# Editing a minibinder against a Kineococcus PPOX class oxidoreductase

The target is a PPOX class F420-dependent oxidoreductase from Kineococcus. Its site combines a helix bearing exposed hydrophobic side chains with neighbouring strands and loops, and is rich in arginine and lysine.

Target sequence: MSAPSGARPPAAFTALGAERFVSLTTFRRDGGAVATPVWIARLGEDLVVTTPAGSGKLKRLRHDTRVLLSPCGRFGEVTPGAPVVEAVAEVLGHDRDHPEEAAAVRSKYGLEHRIVVPVEALVRRRRRESTERIVLRLRPRPLSG

Starting binder, 63 residues: PLSFSEFFELIFFTFLALIIVANPELFKSPEGRKLKFMVYRYFDIDFDEDDEDYYYYYYYYNQ

In silico complex, binder last:
Amino acid sequence: MSAPSGARPPAAFTALGAERFVSLTTFRRDGGAVATPVWIARLGEDLVVTTPAGSGKLKRLRHDTRVLLSPCGRFGEVTPGAPVVEAVAEVLGHDRDHPEEAAAVRSKYGLEHRIVVPVEALVRRRRRESTERIVLRLRPRPLSG
Amino acid sequence: PLSFSEFFELIFFTFLALIIVANPELFKSPEGRKLKFMVYRYFDIDFDEDDEDYYYYYYYYNQ
């Protein structure tokens, strides 16, 4: 039984769009959790994240779309007692094909985005990884809605 | 917009990232590996999960 269409997302979910960094937990096939800090932006009732195409989080999302979200610091540190929000991540595709979502992240982070993204691309190019960026759309977990 | 300290950190970590790319051998010491971990975490860059330094720093930052 699915959640009703049009249900409002929980306030804890939408509040994450105001955080500078959010810890995004994705899961390996063996169930092991991997938490990484991400930039996040609100777009309507959704949250959006952009990440490089070769990212391990994208590999993990191919077999398990569940994610956990918590406010965090720059390096992923989560304060004890911080909320943990359950969500589902949908991989939309390349940022150029999703301009509204890409713009939400870009406008939120401004100059930081203009510097970090090229630096990240340089490091990934040195590592022989893709420098394309992928958009994730996050929504609250449907069963708890 | 960024605070002064946040802007300084951005410039600092950008400079370190460029140094790491240009001089990877300088970051093989334990102190260098910790700094590399912080820089890669700052820029959303994956680590090799088989690297024991990855597990140590991952645990430290995800408690």

All structures and outcomes here are computed predictions, and none has been measured in a lab. Each variant is compared with the reference, the best design up to that point. Edits always refer to the binder.

## L2M + S5K + F13Y + Y61F

In the starting binder, Leu2 rests against target Glu112, and Ser5 has no lasting contact. Phe13 and Tyr61 both touch target Phe75, and Tyr61 shares a backbone hydrogen bond with target Glu77.

The variant ranks higher and becomes the reference. Met2 and Tyr13 keep the same partners, Lys5 stays free, and Phe61 only grazes Phe75. Elsewhere, binder Asp44, Ile45 and Asp46 gain contacts with target Pro52, Arg124 and Ser55, respectively. This loop may sit better, but no single edit can be credited.

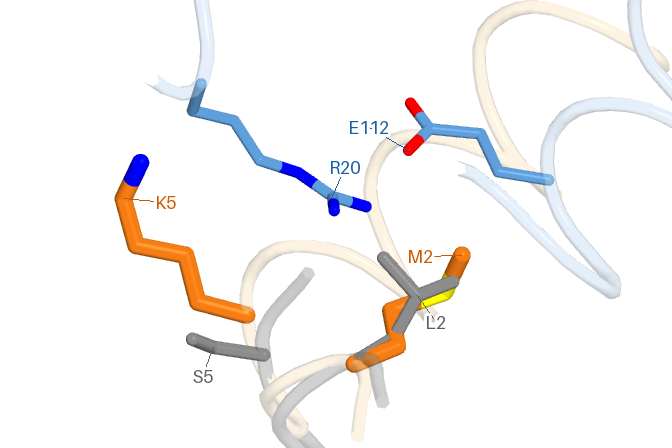
L2M and S5K, with old side chains in gray, new ones in orange, and target Arg20 and Glu112 in blue. In every panel, a dashed line is a polar contact in that particular model; the text counts only contacts that most of the models share.

## D51E + Q63N

Binder Asp51, in a loop, forms a salt bridge with target Arg127, while the terminal Gln63 has no steady partner.

The pair is predicted to be damaging. Neither new residue holds a contact. Glutamate keeps the charge, but its extra methylene may carry the carboxylate out of position.

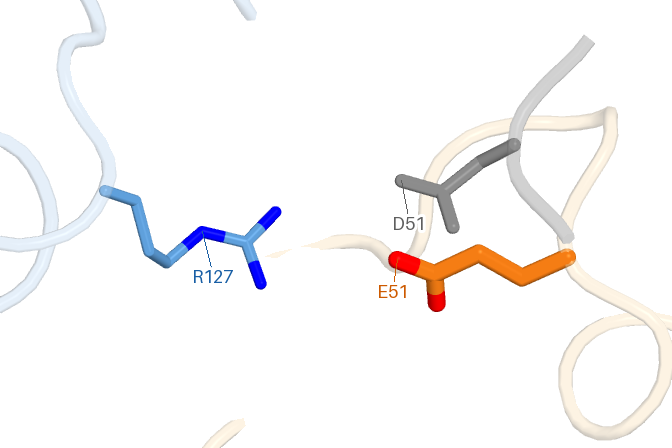
D51E beside target Arg127.

## I45V + D51E

Binder Ile45 lies against target Val123, Arg124 and Arg127, and Asp51 pairs with that last arginine.

This variant is expected to be a weaker binder. Val45 lacks the Arg124 contact, and Glu51 again fails to make the salt bridge, a plausible common cause.

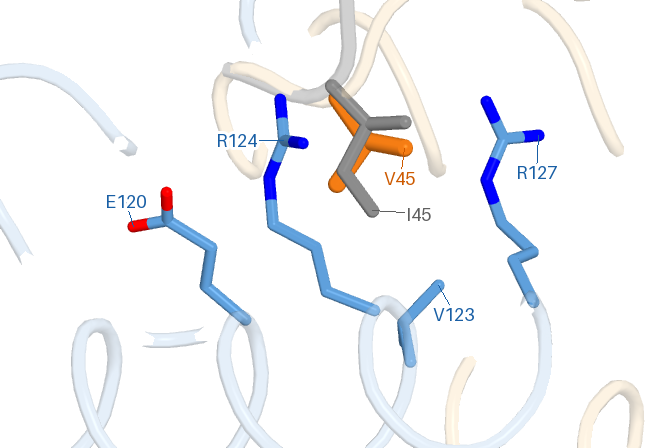
I45V with target Glu120, Val123, Arg124 and Arg127.

## I45V + Y54A

The same shortening of Ile45 comes with an edit in the binder's fourth helix, where Tyr54 hydrogen-bonds to target Arg28 and touches Val34.

The result ranks lower. Val45 retains target Val123 and Arg127, but Ala54 reaches nothing. Removing the ring and hydroxyl probably loosens the hold on the target's strands.

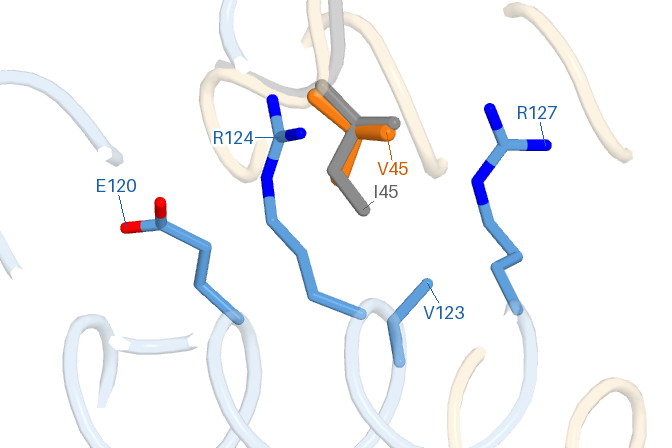
I45V among target Glu120, Val123, Arg124 and Arg127.

## I20L + N23H

Neither Ile20, in the binder's first helix, nor Asn23, in the following loop, touches the target consistently.

These edits are predicted to be advantageous and are carried forward. The new residues also stay off the target, although binder Asp46 gains a contact with target Thr36. The contacts offer no clear explanation.

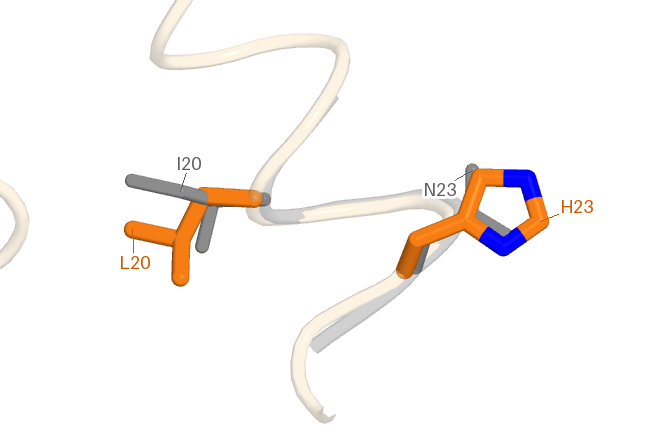
I20L and N23H, with no target residue close enough to draw.

## I45V + Y58M

Binder Ile45 still meets target Val123, Arg124 and Arg127. Tyr58, in the fourth helix, touches target Val34 and hydrogen-bonds to the backbone of Ala33.

The variant ranks higher and is the new reference. Val45 contacts only Arg124, and Met58 keeps Val34. Binder Tyr54 now packs against target Arg28 and Val34, and binder Tyr57 against target Thr36. Since I45V also appears in two lower-ranked variants, a flexible methionine may be letting this helix settle, though the edit is not isolated.

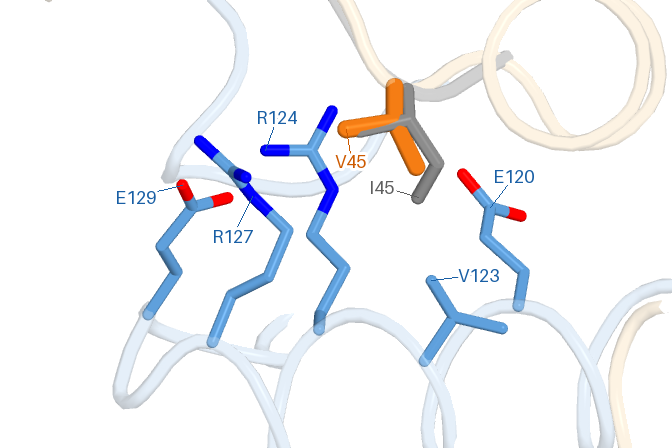
I45V with target Val123, Arg124, Arg127 and their neighbours.

## D51E + N62G

Binder Asp51 bridges to target Arg127, close to the like charge of Glu129. Near the binder's end, Asn62 touches target Ala35 and hydrogen-bonds to its backbone.

Weaker binding is expected. Glu51 only brushes Arg127, and Gly62 has no steady contact, so either lost polar link could be responsible.

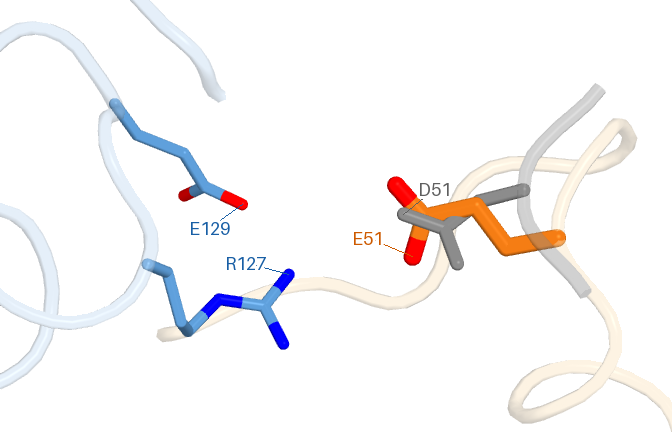
D51E with target Arg127 and Glu129.

## V45I + D51E

Binder Val45, which touches target Arg124, returns to isoleucine, and Asp51, the partner of target Arg127, is lengthened.

The combination ranks lower. Ile45 meets Val123 and Arg127 instead of Arg124, and Glu51 is unpaired. The recurring loss of this salt bridge is the likeliest reason.

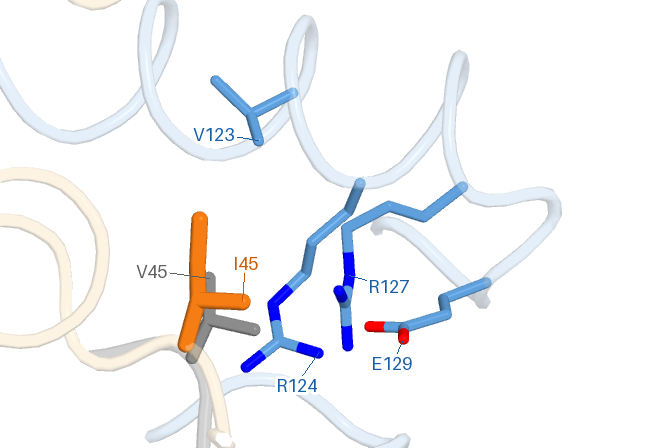
V45I with target Val123, Arg124, Arg127 and Glu129.

## L10I + F61L

Leu10, in the binder's first helix, sits against target Glu112 and Ile115. Binder Phe61 makes only glancing contact with target Phe75.

The edits are predicted to be severely damaging. Ile10 keeps both partners, Leu61 has none, and binder Tyr42 loses its hydrogen bond to target Arg74. A beta-branched isoleucine may fit the helix poorly, but the contacts hardly explain so large a drop.

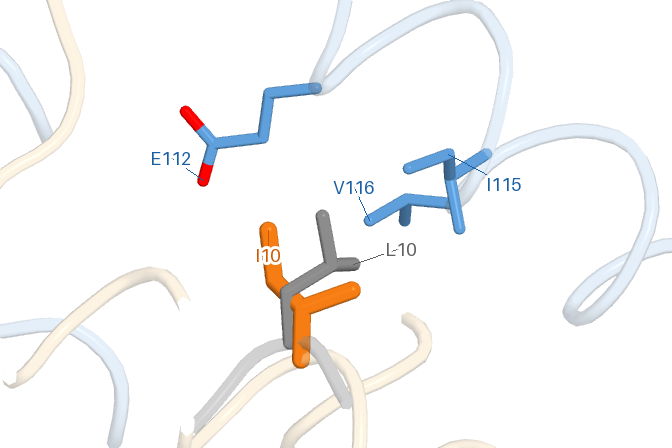
L10I against target Glu112, Ile115 and Val116.

## R41Q + F43L

Both positions lie in the binder's third helix. Arg41 touches target Pro37 and Phe75 and hydrogen-bonds to the backbones of Ala35 and Phe75. Phe43 covers target Val116, Val119 and Glu120.

The pair is predicted to be tolerated, ranking about level, and the reference stays. Gln41 keeps the packing and the Phe75 hydrogen bond, while binder Tyr57 picks up the bond to Ala35. Leu43 touches target Val119, Glu120 and Val123. This suggests that hydrogen bonding matters more than charge at position 41, and that position 43 need not be aromatic.

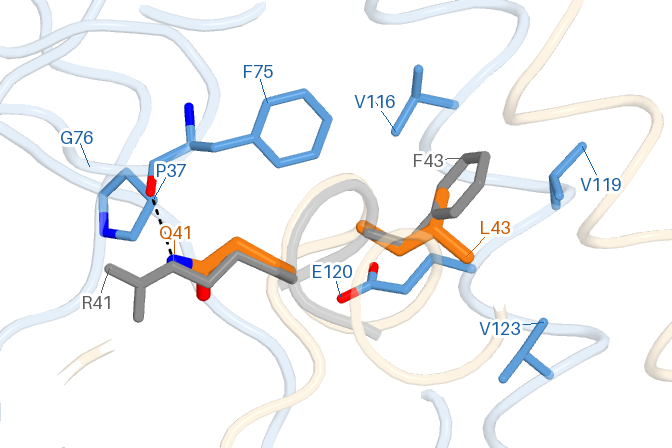
R41Q and F43L with target Pro37, Phe75, Val116, Val119, Glu120 and Val123.

## D46E + M58R

Binder Asp46 hydrogen-bonds to target Ser55 and the backbones of Gly56 and Lys57, forms salt bridges with Lys57 and Arg60, and touches Thr36. Binder Met58 rests on target Val34.

This variant is expected to bind more weakly. Glu46 keeps the polar links, but neighbouring Phe47 loses its backbone bond to target Arg60. Arg58 leaves Val34 and lies near target Arg28. Both loop distortion and charge repulsion are plausible.

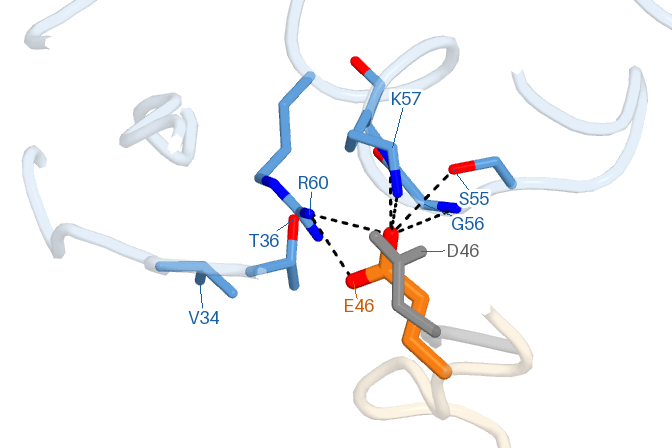
D46E with target Thr36, Ser55, Gly56, Lys57 and Arg60.

## R41M + Y42R + F43L + D53E

Binder Arg41 bonds to the target backbone, and Phe43 covers the target helix. Between them, Tyr42 lies against target Arg74 and Phe75, hydrogen-bonding to the former. Binder Asp53 pairs with target Arg127.

The variant ranks far lower. Met41 packs but makes no hydrogen bonds, and Arg42 brings positive charge beside Arg74, despite gaining a salt bridge to target Glu112. Glu53 keeps its bridge and Leu43 sits as it does in the tolerated variant, so suspicion falls on positions 41 and 42.

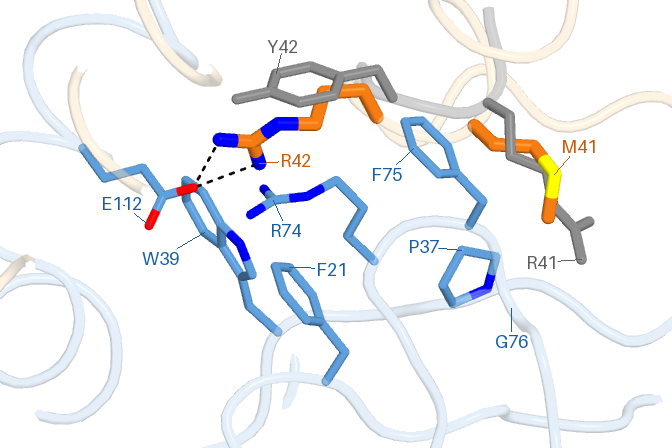
Y42R and R41M with target Pro37, Arg74, Phe75 and Glu112.

## E6M + Y40N + R41Q + D51E

Binder Glu6 forms a salt bridge with target Arg20. Tyr40 touches target Val123 and hydrogen-bonds to Arg127, which also pairs with binder Asp51. Arg41 bonds to target Ala35 and Phe75.

A much weaker binder is expected. The pose shifts, Met6 scarcely reaches the target, Asn40 loses contact, and Glu51 switches to target Arg28. Gln41 still bonds to Phe75, so the lost links to Arg20 and Arg127 are the more likely cause.

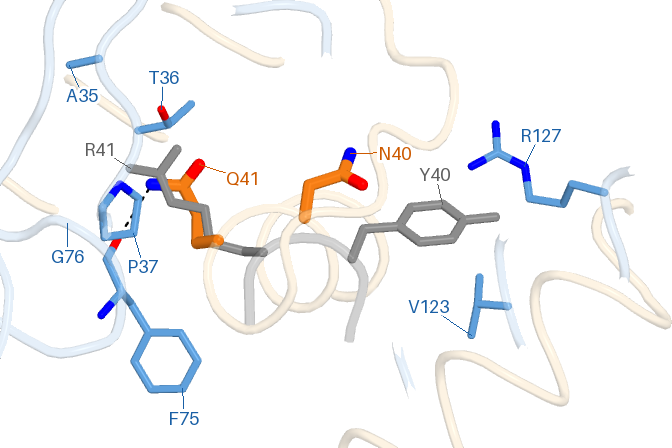
R41Q and Y40N with target Ala35, Pro37, Phe75, Val123 and Arg127.

## A17E + D51N

Ala17, in the binder's first helix, lightly touches target Val119 and Val123. Asp51 supplies a negative charge to target Arg127.

Together the edits are predicted to be damaging. Glu17 meets Val123, neutral Asn51 has no partner, and binder Val21 loses its backbone bond to target Arg126. Placing a carboxylate on a hydrophobic surface may add to the cost of the missing bridge.

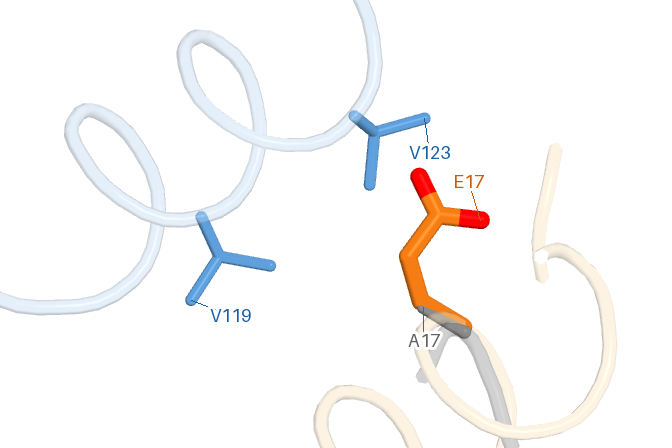
A17E facing target Val119 and Val123.

## P24V + N62F

Pro24, in the binder's second helix, just reaches target Arg126, while Asn62 hydrogen-bonds to the backbone of target Ala35.

The design ranks lower. Val24 remains marginal, and Phe62 touches Ala35 without the hydrogen bond. As with glycine here, losing the amide may matter, though removing the proline could also alter the binder's shape.

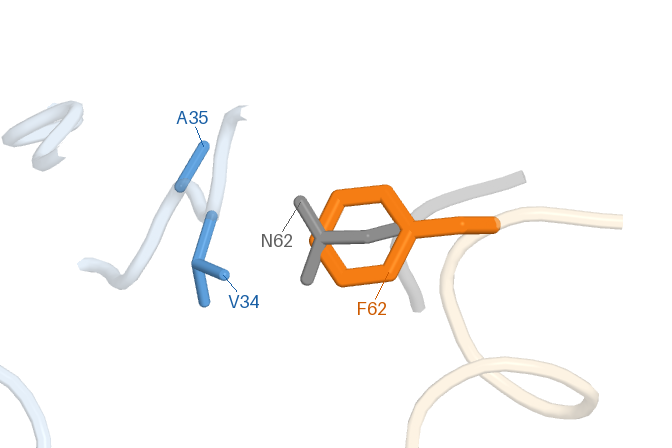
N62F beside target Val34 and Ala35.

## Y42D + D48E

Binder Tyr42 spans target Arg74 and Phe75, and loop residue Asp48 forms a salt bridge with target Lys59.

The predicted damage is large. Asp42 gains a salt bridge with Arg74 but loses Phe75, while Glu48 keeps its partner. A complementary charge apparently cannot replace the ring's packing, although contacts also slip along binder residues 45 to 47.

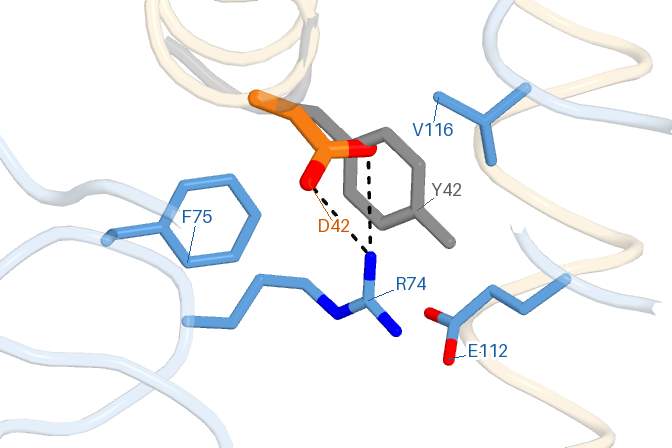
Y42D with target Arg74, Phe75, Glu112 and Val116.

## L10I + R41L

Binder Leu10 contacts target Glu112 and Ile115, and Arg41 bonds to the backbones of target Ala35 and Phe75.

This pair ranks far lower. Both new residues keep their packing partners, but Leu41 makes neither hydrogen bond. Binder Tyr57 takes over Ala35, as it does alongside Gln41, which points to the missing Phe75 bond. However, L10I features in another steep drop and may share the responsibility.

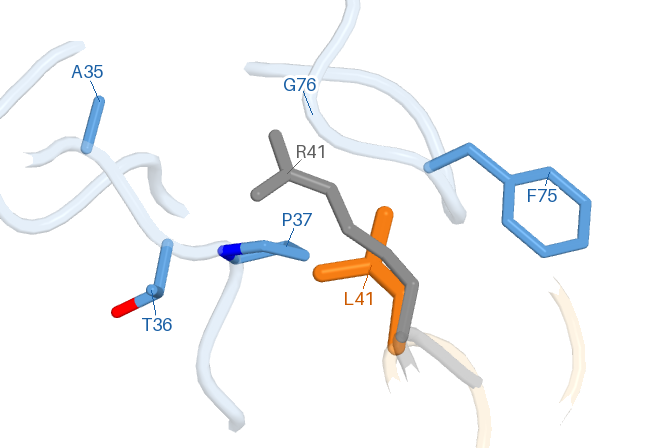
R41L with target Ala35, Pro37 and Phe75.

## F43Y + D46E

Binder Phe43 lies on target Val116, Val119 and Glu120, while Asp46 engages target Ser55, Gly56, Lys57 and Arg60.

The variant is expected to be a weaker binder. Tyr43 keeps the same neighbours, Glu46 lacks the Gly56 hydrogen bond, and binder Phe47 again loses target Arg60 and Arg127. The repeat suggests that the longer acid displaces the loop, though the added hydroxyl may also cost something.

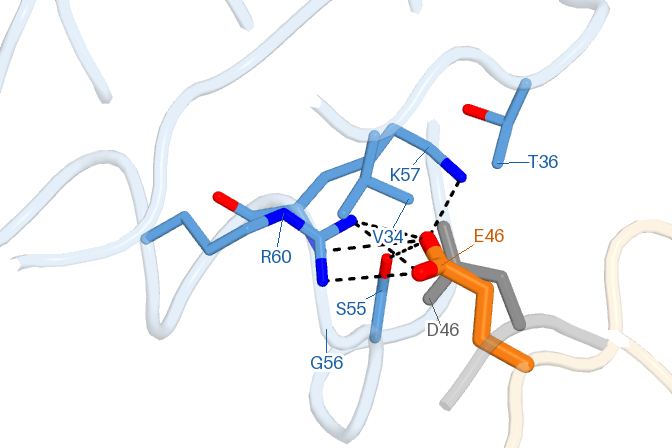
D46E among target Thr36, Ser55, Gly56, Lys57 and Arg60.

## The final design and what the target favors

The best design carries L2M + S5K + F13Y + I20L + N23H + I45V + Y58M + Y61F. It ranks far higher than the start, and its interface is predicted with confidence.

Final sequence: PMSFKEFFELIFYTFLALILVAHPELFKSPEGRKLKFMVYRYFDVDFDEDDEDYYYYMYYFNQ

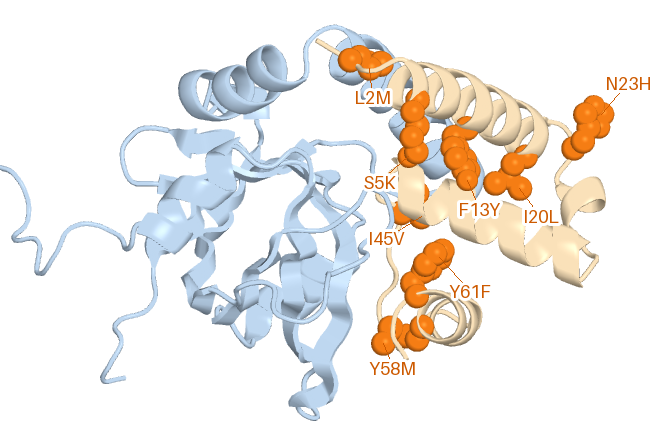
The final complex, with the target in pale blue, the binder in pale orange and side chains that differ from the start as orange spheres.

The predictions favor an acidic binder loop facing the target's basic residues, with short aspartates at position 46, for target Ser55, Lys57 and Arg60, and at 51, for target Arg127. Every variant replacing either ranks lower, though always alongside other edits.

In the third helix, they favor a hydrogen-bond donor at 41, arginine or glutamine, for the backbone of target Phe75, with tyrosines at 40 and 42 and phenylalanine or leucine at 43. Binder Leu10 and Val21 cover the target helix, and Glu6 pairs with target Arg20. Along the target's strands, the preferred set is binder Tyr54, Met58 and Asn62.

The predictions argue against lengthening the key aspartates, putting a purely hydrophobic residue at 41 or isoleucine at 10, and introducing charge at packing positions 17, 42 and 58.